# Antibody Fv variants against a DUF465 domain-containing protein

The target was a DUF465 domain-containing protein from Hyphomicrobiales.

Target sequence: MILRKNCSLVDQRSVVTSEQEQADIRLELARLKQDHADFDAAIQAMIATGCDPLRIQRMKKKKLSCKDKMQQLEDRIIPDIIA

Starting Fv, with VH and VL each numbered sequentially: VH: EVQLVQSGAEVKKPGASVKVSCKASGYTFEDYEIHWVRQAPGQGLEWIGGIDPALDTTKYRRKFQGRVTMTADTSTSTVYMELSSLRSEDTAVYYCTRSKFTLPTDSMEYWGQGTLVTVSS VL: DVQVTQSPSSLSASVGDRVTITCRSSQSLLNSKGNNYLSWYLHKPGKAPQLLIYGASSRASGVPDRFSGSGSGTDFTLTISSLQPEDFATYYCLQSRSTSPTFGQGTKVEIK

Predicted structure:
Amino acid sequence: MILRKNCSLVDQRSVVTSEQEQADIRLELARLKQDHADFDAAIQAMIATGCDPLRIQRMKKKKLSCKDKMQQLEDRIIPDIIA
Amino acid sequence: EVQLVQSGAEVKKPGASVKVSCKASGYTFEDYEIHWVRQAPGQGLEWIGGIDPALDTTKYRRKFQGRVTMTADTSTSTVYMELSSLRSEDTAVYYCTRSKFTLPTDSMEYWGQGTLVTVSS
Amino acid sequence: DVQVTQSPSSLSASVGDRVTITCRSSQSLLNSKGNNYLSWYLHKPGKAPQLLIYGASSRASGVPDRFSGSGSGTDFTLTISSLQPEDFATYYCLQSRSTSPTFGQGTKVEIK
């Protein structure tokens, strides 16, 4: 269960913008995690069917790019402090 | 040698669109993001957005959301930035720059020569 | 949005002067590994911006020793130890801690 920060009614745009960026990052991370898993599954299928090695290598590079982007975004998350 | 070469100057009327190209060479195109930064006359530098050509993903500054589109063509190592519904305040020099914000050591070291876009009646 | 504010907005100095420009961020730019997502750029009319400092304190390749960066977290400083004639420019800090990088408003350095 994810706890939400109480929003101040004084400056809703400032609070929403900061919370919106964190929500956007977490959503993109979820997408990247799914993409990474999909690339991994595709690579395994390509290997199993004897696909062209250059195509496999390009897919492995895409999987690596996913991991790099995930690390980039993870560094920008404010940890969800739930006691 | 890393080079970013941009398309030439453009003159547009309000309401039109402009598409600026940025051709990259001297490195593995898909290893780095391309970002766009502009400077209007008498103003500071303003980040517009960026594109990751490996994943074909984009991020835009909120004020440009809905008016800007960035695309990449890996076969030509070229990024395009299209800005629509042009207004006079969009008159600026537009730069592409190579960046990868995975670590603080990856910053905007290589820049295109700039493309002047003039929006006038 | 993470805002960065530079001070001063402009200054006049003589060749040989020590120049100090500050950049203050609305949020910490320091990550859990001790890296600061702050860089400094030099920009002259008609030319592309030039990276001077990355990671708050590291000089980019080819940047003279007279340029130095310091600070951490929210407060950062660019120092030019002995101003040269070619240093007339507008200087910008850039935060990249957030996914929407933001430049400071710029500091114009003029010779007097």
């Amino acid at each position: 269960m994810i706890l939400r920060k109480n929003c101040s009614l004084v400056d809703q745009r400032s609070v929403v913008t900061s919370e919106q960026e964190q929500a956007d990052i977490r959503l993109e991370l979820a997408r990247l995690k799914q993409d990474h898993a999909d690339f991994d599954a595709a690579i395994q299928a390509m290997i199993a069917t004897g696909c062209d090695p250059l195509r496999i290598q390009r897919m492995k590079k895409k999987k690596l790019s996913c991991k790099d982007k995930m690390q980039q975004l993870e560094d920008r998350i404010i940890p969800d402090i739930i006691a | 040698e890393v080079q970013l070469v941009q398309s030439g100057a453009e003159v547009k009327k309000p309401g039109a669109s402009v598409k600026v190209s940025c051709k990259a060479s001297g490195y593995t195109f898909e290893d780095y993001e391309i970002h766009w930064v502009r400077q209007a006359p008498g103003q500071g530098l303003e980040w517009i957005g960026g594109i990751d050509p490996a994943l074909d993903t984009t991020k835009y500054r909120r004020k440009f959301q809905g008016r800007v589109t960035m695309t990449a063509d890996t076969s030509t190592s070229t990024v395009y930035m299209e800005l629509s519904s042009l207004r006079s305040e969009d008159t600026a020099v537009y730069y592409c720059t190579r960046s990868k914000f995975t670590l603080p050591t990856d910053s905007m070291e290589y820049w295109g020569q700039g493309t002047l876009v003039t929006v006038s009646s | 949005d993470v805002q960065v504010t530079q001070s001063p907005s402009s200054l006049s100095a003589s060749v040989g002067d020590r120049v100090t420009i500050t950049c203050r961020s609305s949020q910490s730019l320091l990550n859990s590994k001790g890296n600061n997502y702050l860089s400094w750029y030099l920009h002259k009319p008609g030319k592309a911006p030039q990276l001077l400092i990355y990671g708050a304190s590291s000089r980019a390749s080819g940047v003279p020793d007279r340029f130095s960066g310091s600070g951490s977290g929210t407060d950062f400083t660019l120092t030019i130890s002995s101003l040269q004639p070619e240093d007339f420019a507008t200087y910008y800090c850039l935060q990249s801690r957030s996914t929407s990088p933001t430049f400071g408003q710029g500091t114009k350095v003029e010779i007097k």

All structures and binding outcomes here came from computation, and none was measured.

## Design 1: L:T99V

The first mutation replaced a threonine in light-chain CDR-L3 with valine, which has a similar shape but a methyl in place of the hydroxyl. L:T99 had rested against target I25 and made a backbone hydrogen bond to target E21.

The swap was predicted to be harmless but no improvement, so the starting Fv remained the incumbent, the best design so far. Valine lay against target E21 and I25, without the hydrogen bond. Either small, branched side chain apparently served to cover I25.

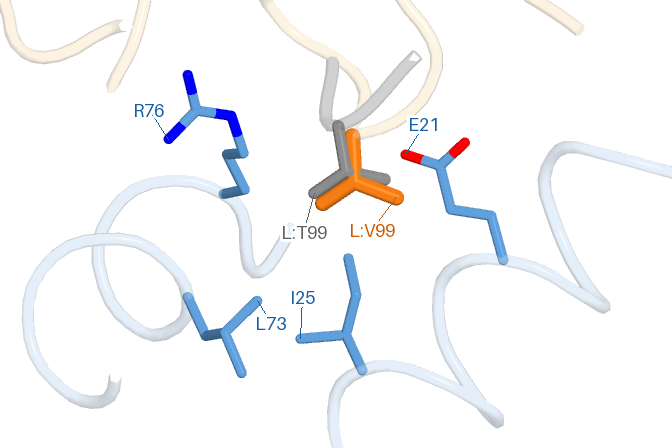
L:T99V is shown with the old side chain in gray, the new one in orange, and target E21, I25, L73 and R76 in blue. Dashes in these pictures mark polar contacts in a single prediction; some don't hold up in repeat predictions, and the text doesn't count them.

## Design 2: L:R97K

In the same loop, L:R97 had hydrogen-bonded to the backbone of target D75 and, through its own backbone, to target R76. Lysine kept the positive charge but removed the broad guanidinium group.

This design ranked higher and became the incumbent. L:K97 retained the backbone bond to target R76 and now packed against that residue, giving up the bond to D75. The pose also shifted: H:L55 reached target F39, L:Q27 met target S18, and L:S32 paired its backbone with that of target D75. Lost were the salt bridge from H:K100 to target D68 and the hydrogen bonds from L:Y37 to target D75 and L:T99 to target E21. Better packing may have helped, but the local effect could not be separated from the rearrangement.

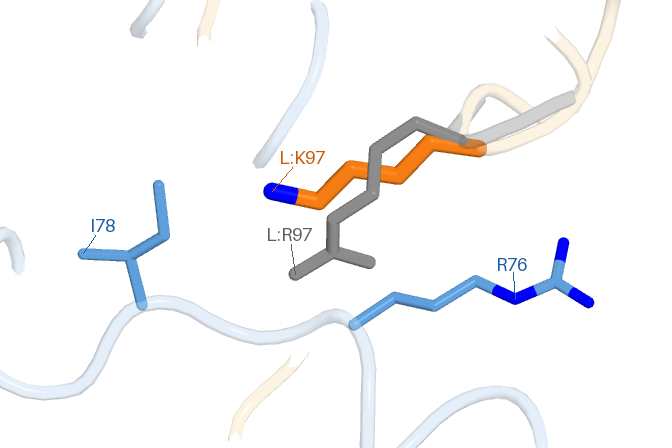
L:R97K is shown beside target R76 and I78, with the old binder superimposed on the new pose.

## Design 3: H:L55Q

On the heavy chain, H:L55 in CDR-H2 had nestled against target F39, C66 and K69. Glutamine put a polar amide in place of its branched hydrocarbon tip.

The mutation was predicted to be very harmful and was dropped. The complex could not be modelled with confidence, so no contacts could be assigned to the glutamine. A plausible explanation is that an amide was a poor partner for the greasy surface offered by phenylalanine, cysteine and the stem of a lysine.

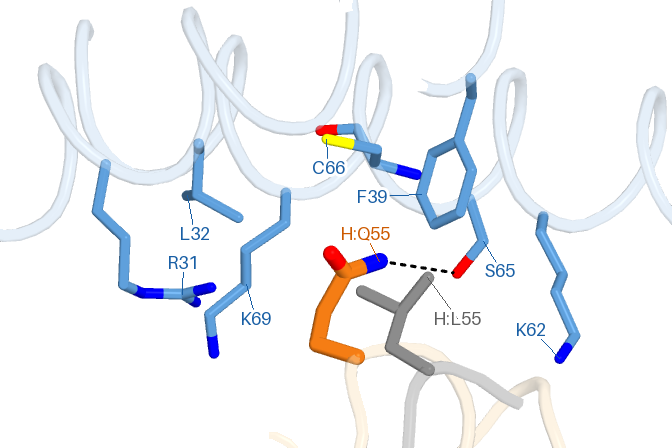
H:L55Q is shown with target residues including F39, K62, C66 and K69.

## Design 4: L:K97F

L:K97, which had leaned on target R76 and bonded to it through the backbone, was changed to phenylalanine, trading a charge for an aromatic ring.

Phenylalanine ranked above lysine and was carried forward. It kept both kinds of contact with target R76. Elsewhere, L:Y37 moved its hydrogen bond from target R76 to Q72, and L:D1 gained a backbone bond to target E21, although that brought like charges close. L:Q27 lost its packing with target S18, as did L:S98 with target E21. The ring probably suited the target arginine because it offered a broad surface without a repelling positive charge.

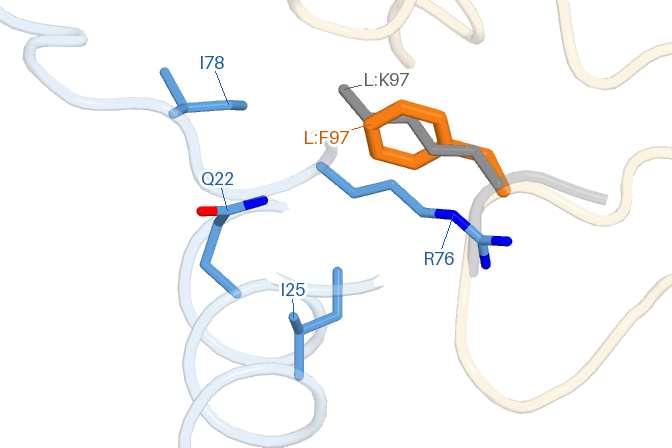
L:K97F is shown among target Q22, I25, R76 and I78.

## Design 5: L:F97Q

Glutamine, neutral but polar and flexible, next replaced the L:F97 ring that had lain against target R76.

The design ranked lower, and phenylalanine stayed. L:Q97 hydrogen-bonded to the backbone of target R76 but no longer packed against the residue. Neutrality alone therefore seemed insufficient to match phenylalanine, whose advantage more likely involved its contact surface.

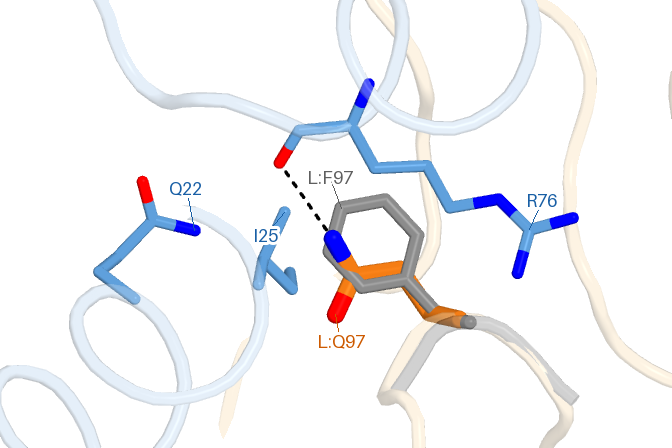
L:F97Q is shown with target Q22, I25 and R76.

## Design 6: H:L55Y

In the incumbent, H:L55 touched target F39, K62, C66 and K69. This mutation substituted tyrosine, a longer, flatter side chain ending in a hydroxyl.

It ranked far lower and was not kept. The tyrosine only grazed target L32, D35 and K69, and the snug contacts of leucine were gone. The patch around target F39 and C66 probably could not accommodate a rigid ring of that size.

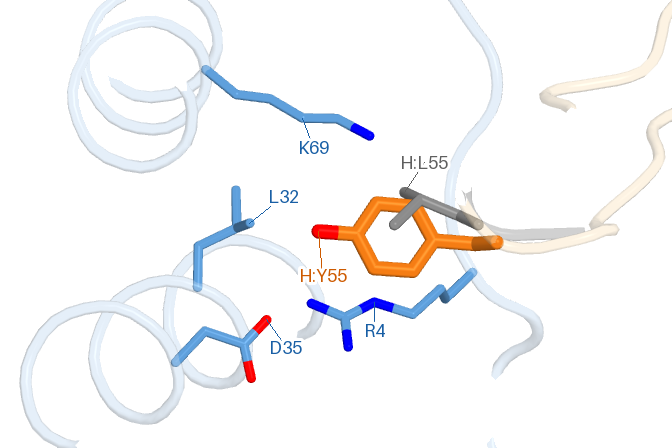
H:L55Y is shown with target R4, L32, D35 and K69, with the old binder overlaid on the new pose.

## Design 7: H:D52Y

H:D52, also in CDR-H2, had formed a salt bridge with target K69. Changing it to tyrosine removed the negative charge and added bulk.

This was predicted to be harmful, so the aspartate was retained. H:Y52 lay against target S65 and K69. H:L55 gained contact with target S65 and L:S98 with target E21, while the hydrogen bonds from L:D1 to target E21 and L:Y37 to target Q72 disappeared. The added packing apparently did not make up for losing a charged partner of the lysine.

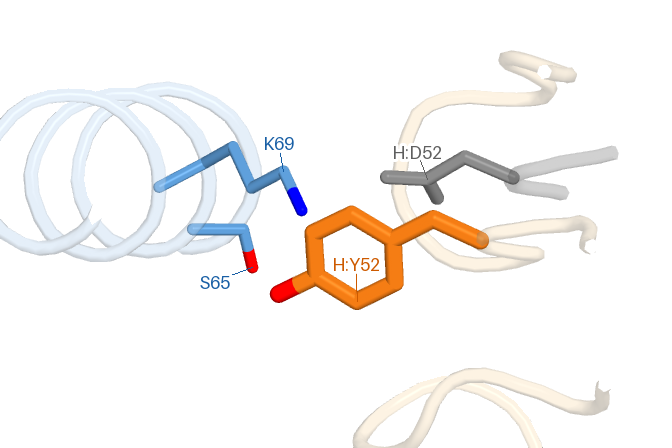
H:D52Y is shown next to target S65 and K69.

## Design 8: H:A54L

The small H:A54 in CDR-H2 had only brushed target K62. Leucine extended the side chain while keeping it nonpolar.

The mutation was predicted to be helpful, and this design took over as the incumbent. H:L54 settled against target K61 and K62, with no contacts changing elsewhere. Lysines carry a long hydrocarbon stretch beneath their charged tips, and the gain likely came from leucine covering surface that alanine could hardly reach.

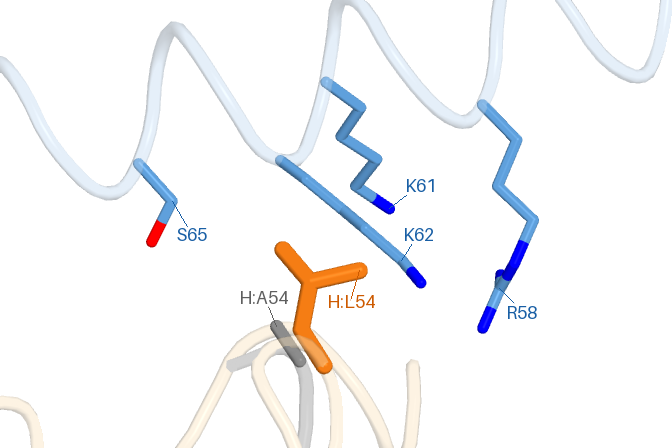
H:A54L is shown with target R58, K61, K62 and S65.

## Design 9: L:S98H

Back in CDR-L3, L:S98 had made only glancing contact with target E21 and R76. It was replaced by the larger histidine.

The ranking was essentially unchanged, and serine stayed. Histidine packed against target E21 and D24 and hydrogen-bonded to D24. H:K59 also gained a salt bridge to target E28, and L:Q27 touched target S18 again. The contacts did not explain why these additions brought no benefit.

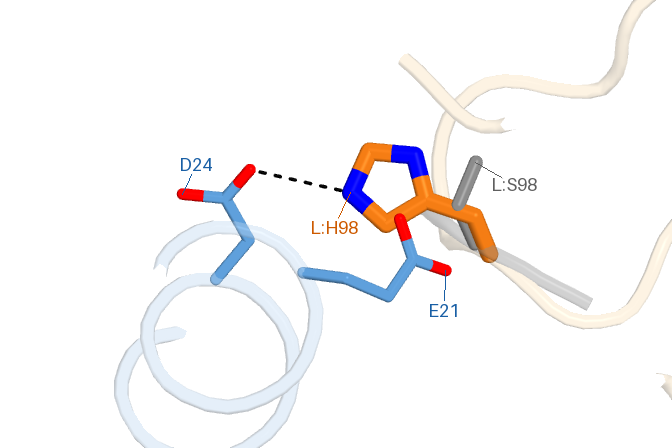
L:S98H is shown beside target E21 and D24.

## Design 10: L:S32Q

L:S32 in CDR-L1 had sat against target D75, bonding to that residue's backbone through both its own backbone and its hydroxyl. Glutamine offered a longer polar side chain.

The change was predicted to be harmless, though it did not displace the incumbent. The backbone pairing and packing with target D75 persisted, while the side chain bonded to the backbone of target E74 and I77 instead. This looked like an even exchange of polar contacts.

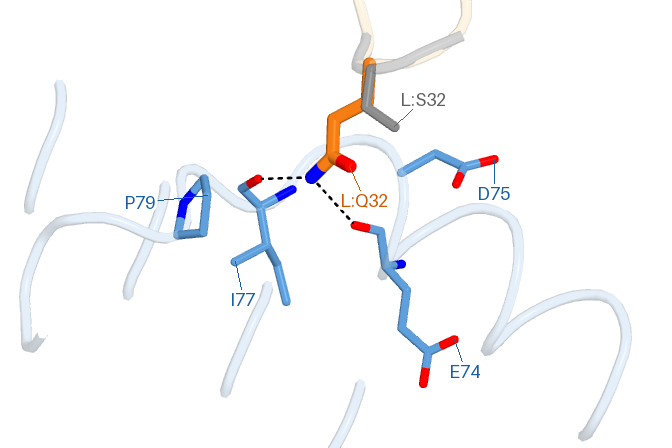
L:S32Q is shown with target E74, D75, I77 and P79.

## Design 11: L:S32R

The same serine, with its packing and hydrogen bonds to target D75, was then changed to arginine, placing a positive charge near acidic target residues.

This design ranked about level with the incumbent and was set aside. L:R32 bonded to the backbone of target E74 and kept the backbone pairing and packing with D75, but formed no salt bridge. The contacts shared by serine, glutamine and arginine probably mattered more than their differing tips.

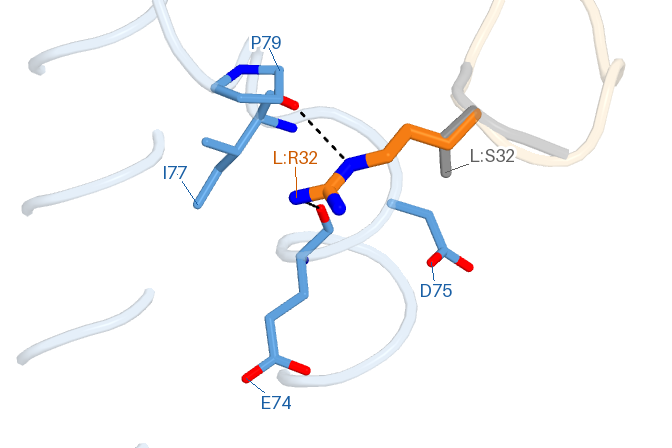
L:S32R is shown alongside target E74, D75, I77 and P79.

## Design 12: H:L55G

Glycine removed the side chain of H:L55 altogether, where it had contacted target F39, K62, C66 and K69.

The result ranked lower, leaving leucine in place. H:G55 had no lasting contact with the target. Taken with glutamine and tyrosine, this suggested that the patch needed filling by a nonpolar side chain of about leucine's size and shape.

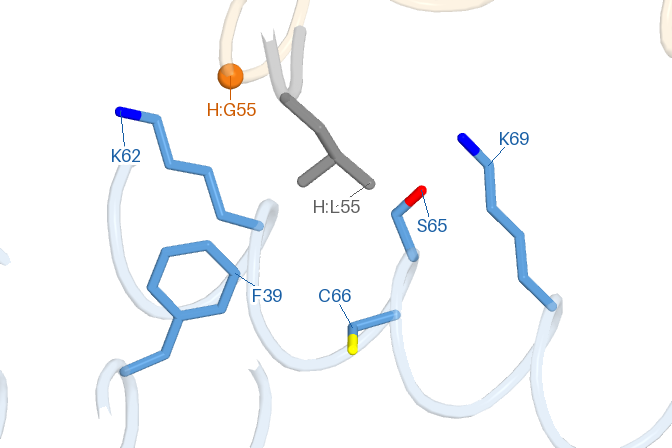
H:L55G is shown with target F39, K62, S65, C66 and K69.

## Design 13: H:L54F

H:L54, lying against target K61 and K62, was enlarged to phenylalanine.

The prediction was neutral, and the incumbent kept its leucine. The ring spread across target R58, K61, K62 and S65, but the salt bridge between H:D31 and target K61 was lost. Wider packing and the missing charge pair may have roughly cancelled.

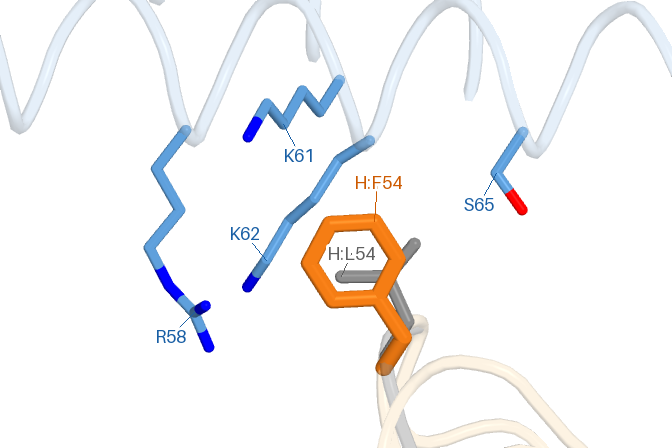
H:L54F is shown among target R58, K61, K62 and S65.

## Design 14: L:S96R

L:S96 in CDR-L3 had used its backbone to hydrogen-bond to target R76. Arginine gave it a much longer, charged side chain.

Predicted to be harmless but no help, the mutation was not carried forward. L:R96 made the same backbone bond and nothing more, which probably explained why the side chain mattered so little.

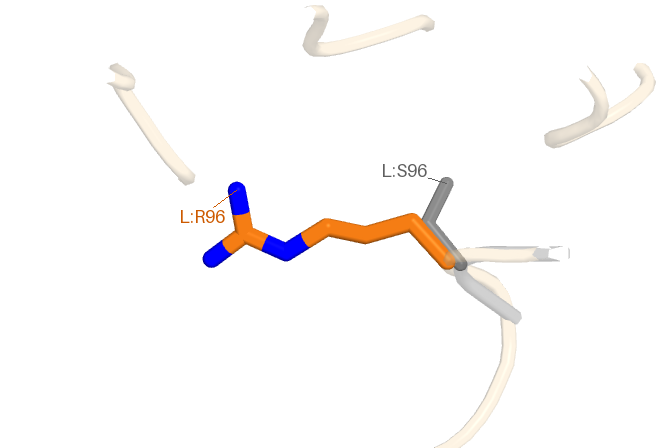
L:S96R is shown with no target residue near enough to be drawn.

## Design 15: H:D106E

H:D106 in CDR-H3 had made no consistent contact with the target. Glutamate lengthened it by a methylene while preserving the charge.

The design ranked about the same, so the incumbent stood. H:E106 did not engage the target either, in keeping with a conservative change outside the contact surface.

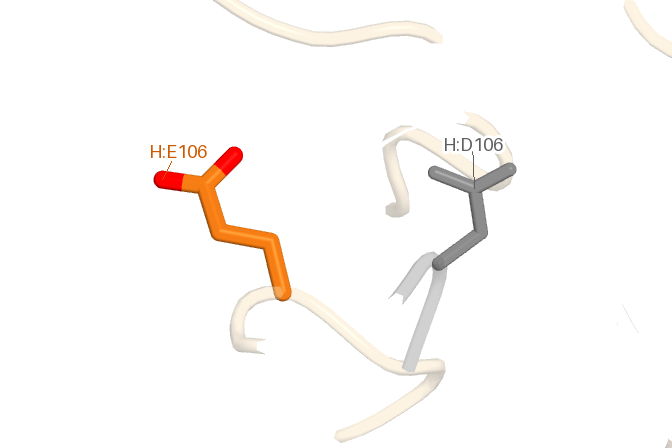
H:D106E is shown with the old binder superimposed on the new pose and no target residue close enough to draw.

## The final design and what the target wants

The best design overall was H:A54L/L:R97F, with the light-chain change reached by way of lysine. It ranked far higher than the starting Fv, and its interface was predicted with confidence.

Final sequence: VH: EVQLVQSGAEVKKPGASVKVSCKASGYTFEDYEIHWVRQAPGQGLEWIGGIDPLLDTTKYRRKFQGRVTMTADTSTSTVYMELSSLRSEDTAVYYCTRSKFTLPTDSMEYWGQGTLVTVSS VL: DVQVTQSPSSLSASVGDRVTITCRSSQSLLNSKGNNYLSWYLHKPGKAPQLLIYGASSRASGVPDRFSGSGSGTDFTLTISSLQPEDFATYYCLQSFSTSPTFGQGTKVEIK

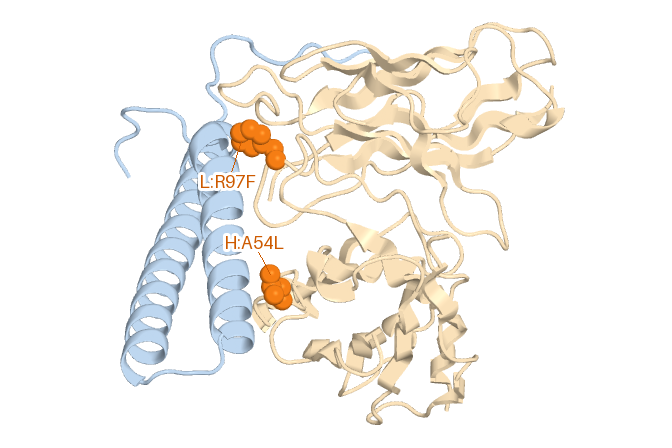
The whole final complex is shown with the target in pale blue, the binder in pale orange, and the side chains that differ from the start as orange spheres.

On this helical site, the predictions favored nonpolar packing by CDR-H2, flanked by acidic residues. H:55 was best as leucine, against target F39, K62, C66 and K69. H:54 preferred something larger than alanine over target K61 and K62, with leucine and phenylalanine doing about equally well. H:D52 and H:E33 paired with target K69, H:D31 with target K61, and H:E30 with target R58, although only H:D52 among these was tested.

On the light chain, the predictions favored an aromatic ring at L:97 against target R76, and accepted threonine or valine at L:99 against target I25. Backbone bonds from L:32 to target D75 and from L:96 to target R76 survived the substitutions tried there, and larger side chains at those positions or at L:98 brought no advantage.

For predicted binding, the changes to avoid were making H:55 polar, bulky or empty, trading the H:D52 salt bridge for aromatic packing, and replacing the L:97 ring with a polar or positively charged side chain.